Interviewer: The site on this RING-CH-type domain-containing protein from Candidatus Rokubacteria bacterium mixes exposed hydrophobic side chains with lysine and arginine, so a binder must cover greasy surface while accommodating charge. Ours is a nanobody, with both chains numbered sequentially.

Target: MDAELIRAKIRHKLRTGDLPDRHLLVLAIGPGTGKRCNACDREIYPSDVQCQCDLAVGGGVWFHKTCFALWKRVLRG

Starting nanobody: QVQLQESGGGLVQPGGSLRLSCSASGSISRIFVMGWYRQALGKQRELVANIYSLSPNYYIDSVKGRFTISRDNAKNMVYLQMNSLKPEDTAVYFCNALANGDPESYDFDDYWGQGTQVTVSS

The two are predicted to dock like this:
């Protein structure tokens, strides 16, 4: 998926509250476990690096490592 | 900042072996993942193997049983032992680390080496 398309999805999800708008603590980094990435909405495969992040309300936020980087950039900018 | 330096590439005949090495240096707070990627001419970069702290190592199917990723934490080194090499393994091999280079930051980034050429003659 194109990085510009993923950034647009992230901006939309920040507006709707479907992604956090603050820094998250990374709980675990490992191979993908089939979780859906909260940024791009695509599955995180074992060949991808998965970032599992802390949630205040139960459950987790999962990112491809590249999507995590894009989410951080959108928050800064 | 984290700097990665690959070595061990070269020209080898089919069925041969090479051992790639990667050293990590610089301002390193924590390394979460190290791995090897490769890029063949005209293709996109693809994962070969990742080594994790708390999970089993991951290999793509085409290298399973032939390649072994390993790490020497005392030396900040990661290795890729490549056995039974085939012409389709020809590529530039890149070392990769997902690391935090700034202890004052909760952030992490990908760091990449310059690449080392592996050529398996047909």
């Amino acid at each position: 998926m194109d990085a510009e398309l993923i950034r647009a999805k992230i901006r939309h999800k920040l507006r709707t509250g479907d992604l956090p708008d603050r820094h998250l603590l990374v709980l675990a980094i490992g191979p993908g476990t089939g979780k859906r990435c909260n940024a791009c909405d695509r599955e995180i495969y074992p060949s991808d690096v998965q970032c599992q992040c802390d949630l205040a309300v139960g459950g987790g936020v999962w990112f491809h490592k590249t999507c995590f980087a894009l989410w951080k950039r959108v928050l800064r900018g | 900042q984290v700097q990665l330096q690959e070595s061990g590439g070269g020209l080898v005949q089919p069925g041969g072996s090479l051992r790639l090495s990667c050293s990590a240096s610089g301002s390193i707070s924590r390394i979460f993942v190290m791995g090897w990627y490769r890029q063949a001419l005209g293709k996109q970069r693809e994962l070969v193997a990742n080594i994790y702290s708390l999970s089993p190592n991951y290999y793509i199917d085409s290298v399973k049983g032939r390649f072994t990723i390993s790490r020497d934490n005392a030396k900040n080194m990661v290795y890729l032992q490549m056995n039974s090499l085939k012409p389709e393994d020809t590529a530039v091999y890149f070392c990769n680390a997902l690391a935090n280079g700034d202890p004052e930051s909760y952030d992490f980034d990908d760091y990449w080496g310059q690449g080392t050429q592996v050529t398996v003659s047909s």

Designer: Every structure and binding change here is computed rather than measured.

Interviewer: In CDR1, Val33 only grazes target Ile29 and Val49. Is V33A an improvement or a regression?

Designer: A predicted regression. Alanine makes no lasting contact, and binder Asn96 loses its hydrogen bond to target Lys65. Valine's bulk may help position its neighbours.

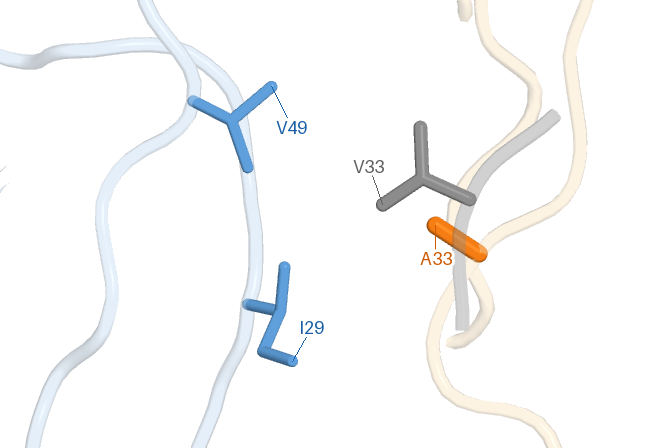
V33A beside target Ile29 and Val49, with the old side chain gray, the new orange and target residues blue. The close-ups each come from a single predicted structure, whose polar contacts are dashed; the text counts only contacts that most of the models share.

Interviewer: Tyr58 in CDR2 rests against target Pro46 and Ser47, and Leu98 in CDR3 against Ile29 and Lys65. What's the verdict on Y58F+L98E?

Designer: Very unfavourable, with much weaker predicted binding and no reliable pose. Burying glutamate beside target Ile29 may be costly, though neither mutation is isolated.

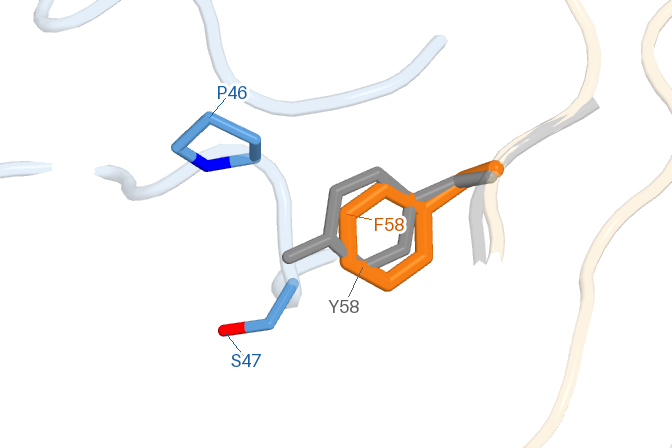
Y58F beside target Pro46 and Ser47.

Interviewer: In CDR2, Asn50 brushes target Val49, while Tyr52 covers Gly30 and Pro31. Does N50W+Y52V raise, lower or preserve binding?

Designer: It lowers predicted binding sharply, leaving the pose uncertain. Tryptophan might crowd the interface, or valine might not replace the ring's flat surface.

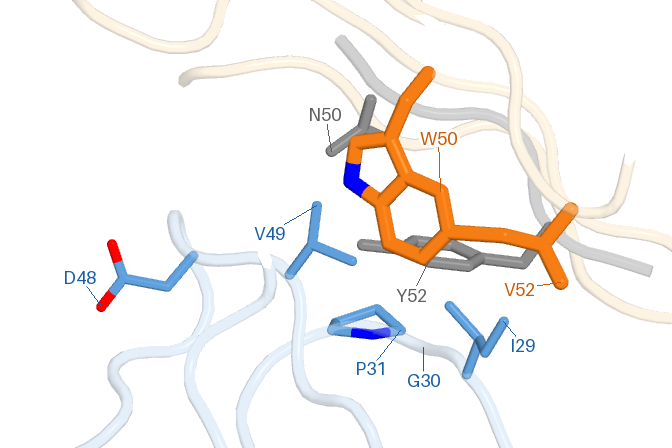
N50W+Y52V near target Gly30, Pro31 and Val49.

Interviewer: In CDR3, Phe108 contacts target Val26, Ile29, Cys51 and Phe68, and its backbone hydrogen-bonds to Lys72, which binder Asp109 skims. Is binding preserved with F108N+D109P?

Designer: No, it's predicted to fall greatly, with no dependable pose. Asparagine probably underfills that hydrophobic patch, and proline may distort the loop.

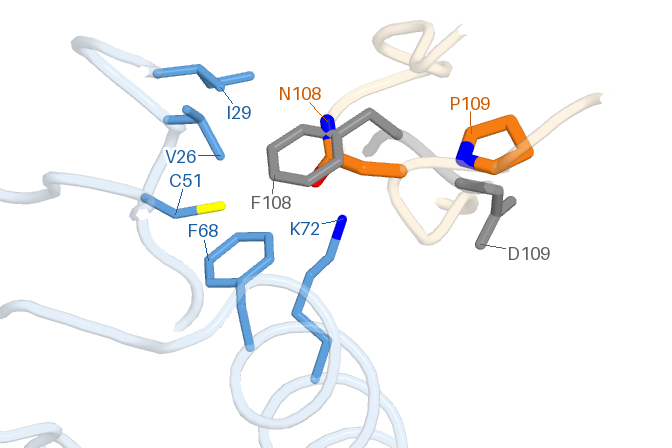
F108N+D109P near target Val26, Ile29, Cys51, Phe68 and Lys72.

Interviewer: Y58F+S105W+D110E changes the ring on target Pro46 and Ser47, a CDR3 serine without steady contacts, and a CDR3 aspartate salt-bridged to target Lys65. Improvement or regression?

Designer: A predicted improvement, making this the best design so far. Phe58 keeps the packing and Glu110 the salt bridge. Trp105 lies against target His23, Leu24 and Leu25, with a backbone-to-backbone hydrogen bond to Val26. That added surface plausibly helps, but the mutations share the credit.

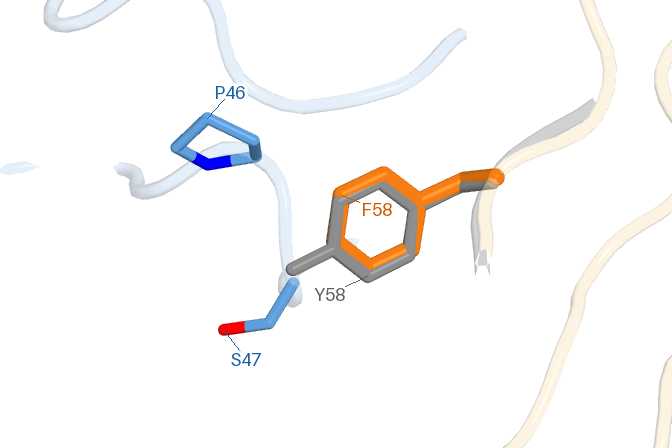
Y58F against target Pro46 and Ser47.

Interviewer: In that design, CDR3's Tyr106 leans on target Leu25. Your verdict on Y106N?

Designer: Favourable: modelled binding improves, and the mutation is kept. Asn106 touches target Val26 and hydrogen-bonds to its backbone. A small amide seems to suit this exposed strand better than a ring.

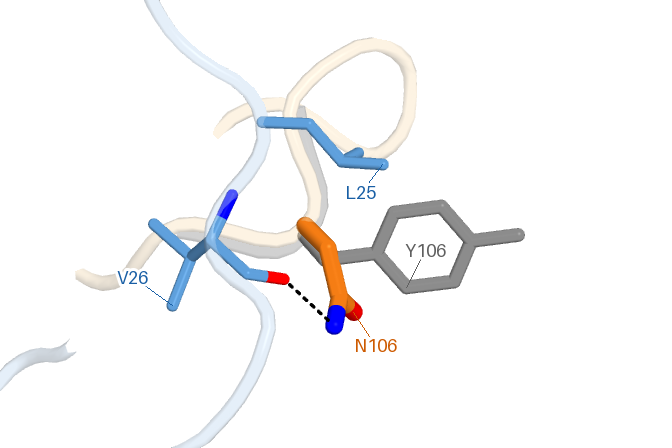
Y106N beside target Leu25 and Val26.

Interviewer: Binder Tyr52 now contacts target Gly30, Pro31 and Val49. In CDR3, Leu98 meets target Lys65 and Glu104 grazes Leu25. Which way does Y52A+L98S+E104Q move binding?

Designer: Far down in the prediction, with no trustworthy pose. Shrinking two packing side chains probably removes support.

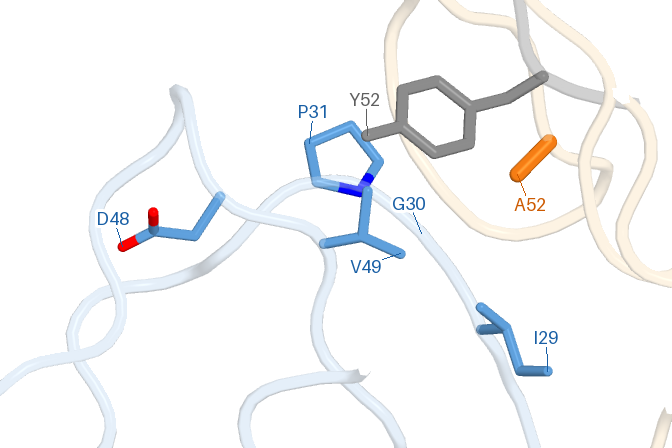
Y52A near target Gly30, Pro31 and Val49.

Interviewer: CDR2's Ser55 touches target Pro31, while binder Trp105 meets His23, Leu24 and the Val26 backbone. Does binding survive S55G+W105S?

Designer: It's predicted to be much reduced. Neither replacement holds a contact. Even the backbone bond goes, suggesting that tryptophan's packing holds the loop against the strand.

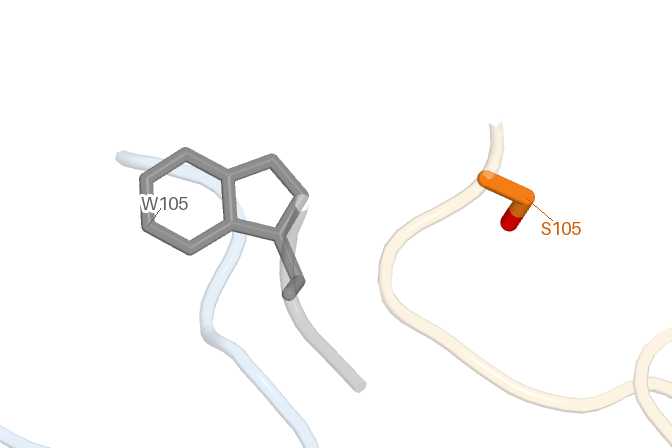
W105S, with the old binder laid onto the new pose.

Interviewer: F32Y+Y52S+F108W changes CDR1's contact with target Ile29, the ring over Pro31, and the ring among Ile29, Cys51, Lys65 and Phe68. Improvement or regression?

Designer: A large predicted regression, without a credible pose. Tryptophan may be too big or serine too small, but the effects can't be separated.

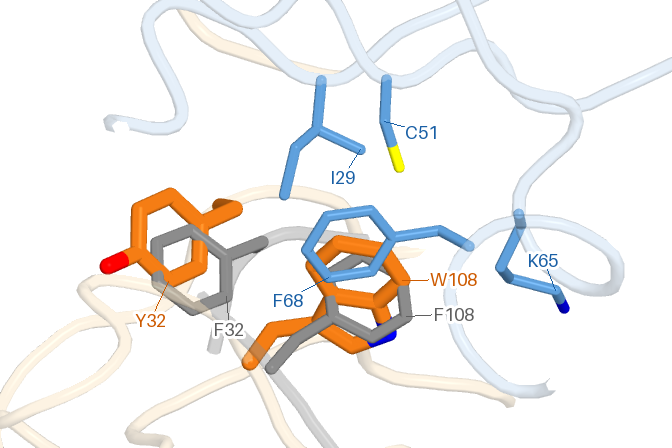
F32Y+F108W near target Ile29, Cys51, Lys65 and Phe68.

Interviewer: What's the verdict on Y52M+L98Y, replacing the tyrosine on target Gly30, Pro31 and Val49 and the leucine on Lys65?

Designer: Strongly unfavourable for computed binding, and the pose is unresolved. Flexible methionine may substitute poorly for a ring, while tyrosine may crowd leucine's space.

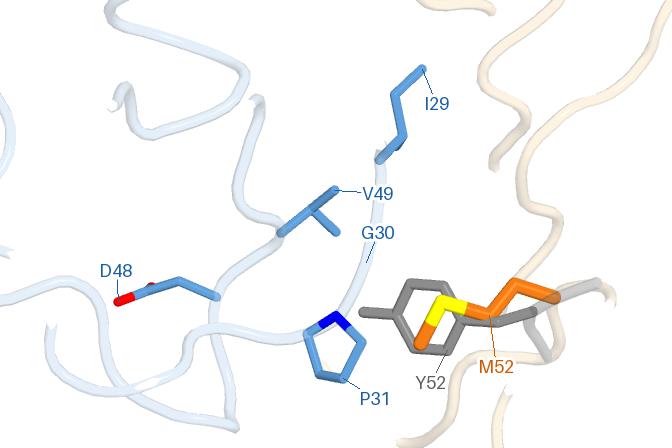
Y52M laid onto the earlier design's pose, near target Gly30, Pro31 and Val49.

Interviewer: In CDR3, Ala99 has no steady partner, while Asp107 touches target Phe68 and salt-bridges Lys72. Does A99V+D107W raise, lower or preserve binding?

Designer: It raises predicted binding, and both mutations carry forward. Val99 holds no contact, but Trp107 spreads across target His23, Phe68, Trp71, Lys72 and Arg76 and hydrogen-bonds to the Leu24 backbone. Binder Asp109 takes over the salt bridge. The gain may come from burying more surface while keeping the charge paired, though valine could contribute indirectly.

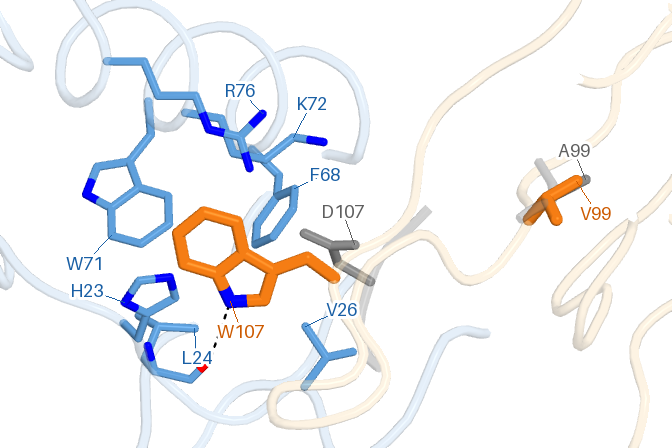
A99V+D107W with target His23, Leu24, Phe68, Trp71, Lys72 and Arg76.

Interviewer: Binder Phe32 sits on target Ile29, and CDR3's Asp102 brushes target His23. Is binding preserved with F32L+D102V?

Designer: No, modelled binding drops steeply. Leu32 still reaches Ile29 and Val102 has no stable contact, while binder Trp105 and Trp107 lose their hydrogen bonds to the target backbone. Perhaps CDR3 shifts.

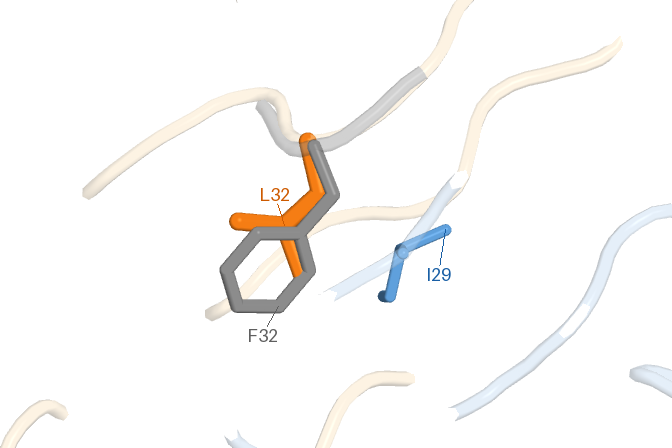
F32L beside target Ile29.

Interviewer: Binder Tyr52 now spans target Ile29 to Pro31, and binder Trp105 spans His23 to Val26. Is Y52F+W105T a step forward or back?

Designer: A long step back, by prediction. Phe52 keeps Gly30 and Pro31 but loses Ile29, and Thr105 holds nothing steadily. Losing tryptophan's surface is a plausible cause, though tyrosine's hydroxyl may matter too.

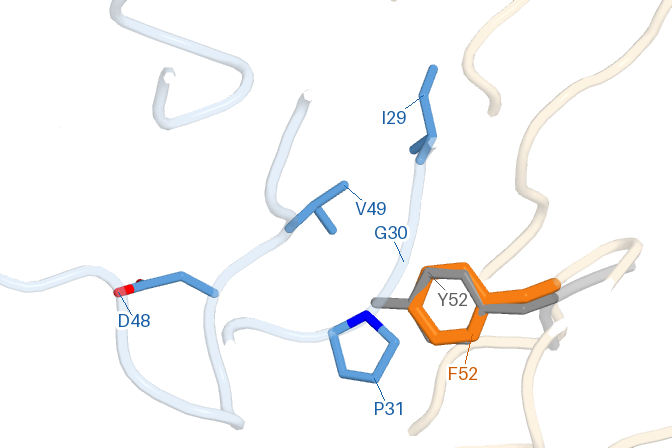
Y52F near target Ile29, Gly30 and Pro31.

Interviewer: S55G+W107D replaces the serine on target Pro31 and the tryptophan linking target His23 to the helix around Trp71. Your verdict?

Designer: Unfavourable, with far weaker expected binding. Gly55 loses contact, and binder Tyr37 and Asn96 lose their hydrogen bonds to target Lys65. Asp107 salt-bridges target Lys72, which apparently cannot offset the losses.

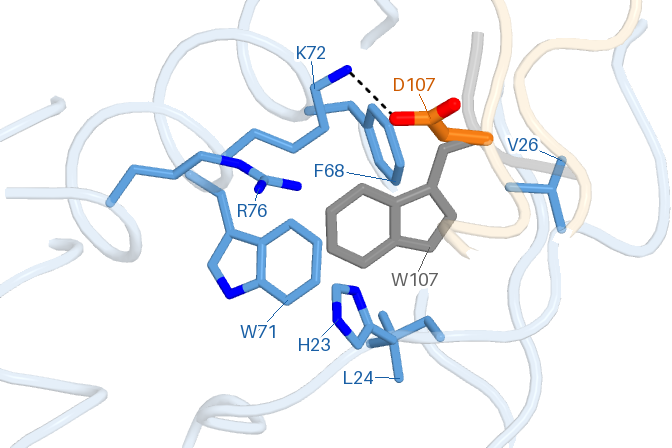
W107D near target His23, Phe68, Trp71 and Lys72.

Interviewer: W105T+W107D+E110D replaces both tryptophans around target His23 and the glutamate paired with Lys65. Does binding rise, fall or hold?

Designer: It's predicted to fall heavily. Thr105 disengages, although Asp107 salt-bridges target Lys72 and Arg76, and Asp110 keeps Lys65. Charge pairing seems a poor substitute for aromatic packing here.

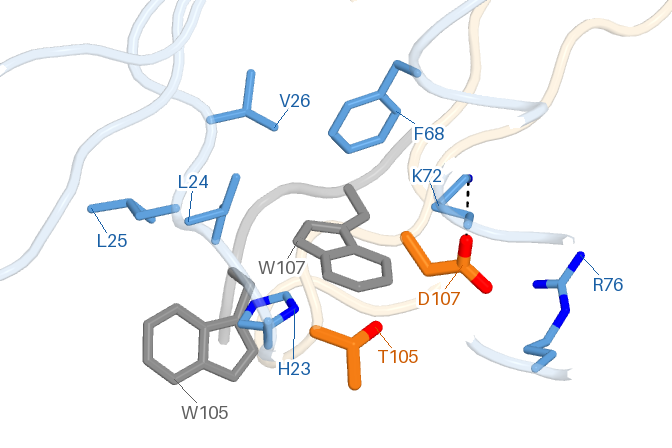
W105T+W107D near target His23, Leu25, Lys72 and Arg76.

Interviewer: Gly101 in CDR3 has no lasting target contact. Does G101T preserve binding?

Designer: No, computed binding is far weaker. Threonine has no partner either, but binder Trp105 loses target Leu25 and its bond to Val26, and binder Asn106 stops packing against Val26. Glycine may permit a loop shape that threonine resists.

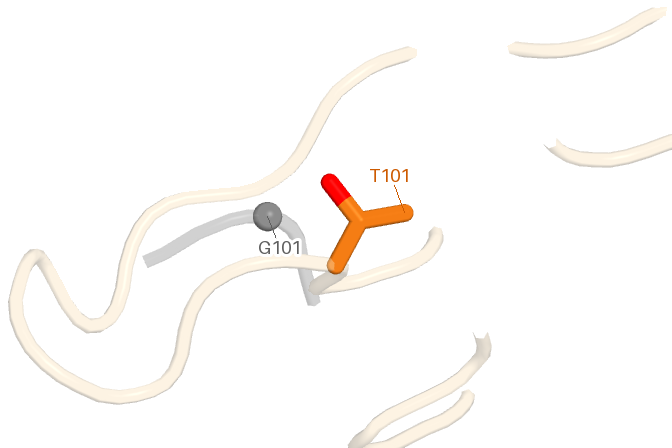
G101T in close-up.

Interviewer: Binder Val33 now rests on target Ile29, and binder Trp105 lies along His23 to Val26. Is V33L+W105V an improvement or a regression?

Designer: A large predicted regression. Leu33 adds target Val49, but Val105 keeps only His23. Hydrophobicity without tryptophan's reach may be insufficient, though leucine could also disturb the fit.

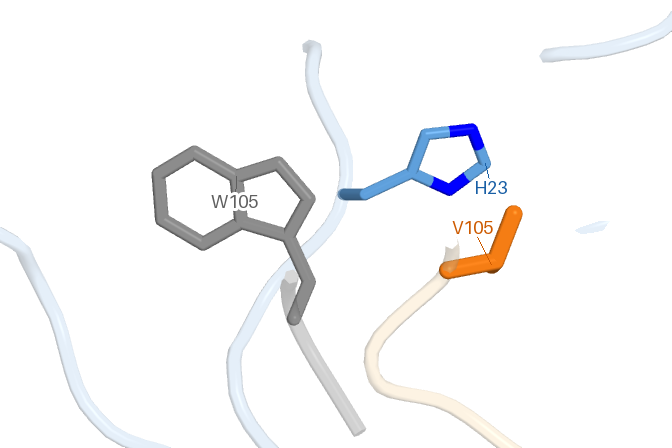
W105V near target His23, with the old binder laid onto the new pose.

Interviewer: Which design is best overall?

Designer: The one carrying Y58F+A99V+S105W+Y106N+D107W+E110 in place of Asp110. It has a confidently modelled interface and is predicted to bind far better than the start.

Final nanobody: QVQLQESGGGLVQPGGSLRLSCSASGSISRIFVMGWYRQALGKQRELVANIYSLSPNFYIDSVKGRFTISRDNAKNMVYLQMNSLKPEDTAVYFCNALVNGDPEWNWFDEYWGQGTQVTVSS

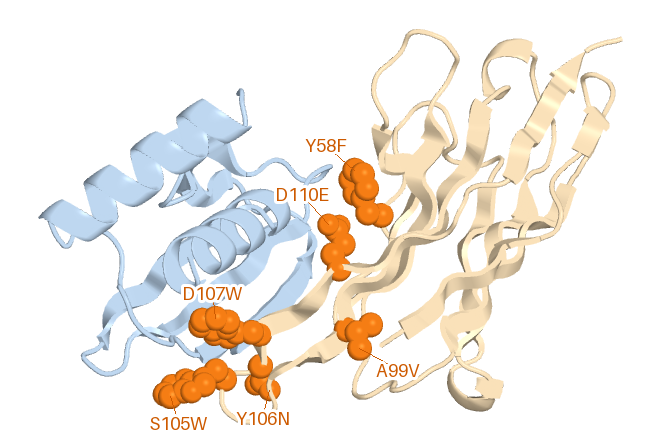
The final complex, with the target pale blue, the binder pale orange and changed side chains as orange spheres.

Interviewer: What does this target want from a binder?

Designer: The predictions favour broad aromatic surfaces in CDR3: Trp105 along target His23 to Leu25, Trp107 against the helix, and Phe108 among Ile29, Cys51 and Phe68. They also favour a small amide at binder position 106 for the target's Val26 backbone, and acids at 109 and 110 for target Lys72 and Lys65. Binder rings at 32, 52 and 58 cover target Ile29, Pro31 and Pro46, respectively.

They argue against shrinking binder Val33 or putting threonine at Gly101. Less certainly, because those mutations come in combinations, they disfavour replacing Tyr52, Leu98 or Phe108, or trading either new tryptophan for a small or charged side chain.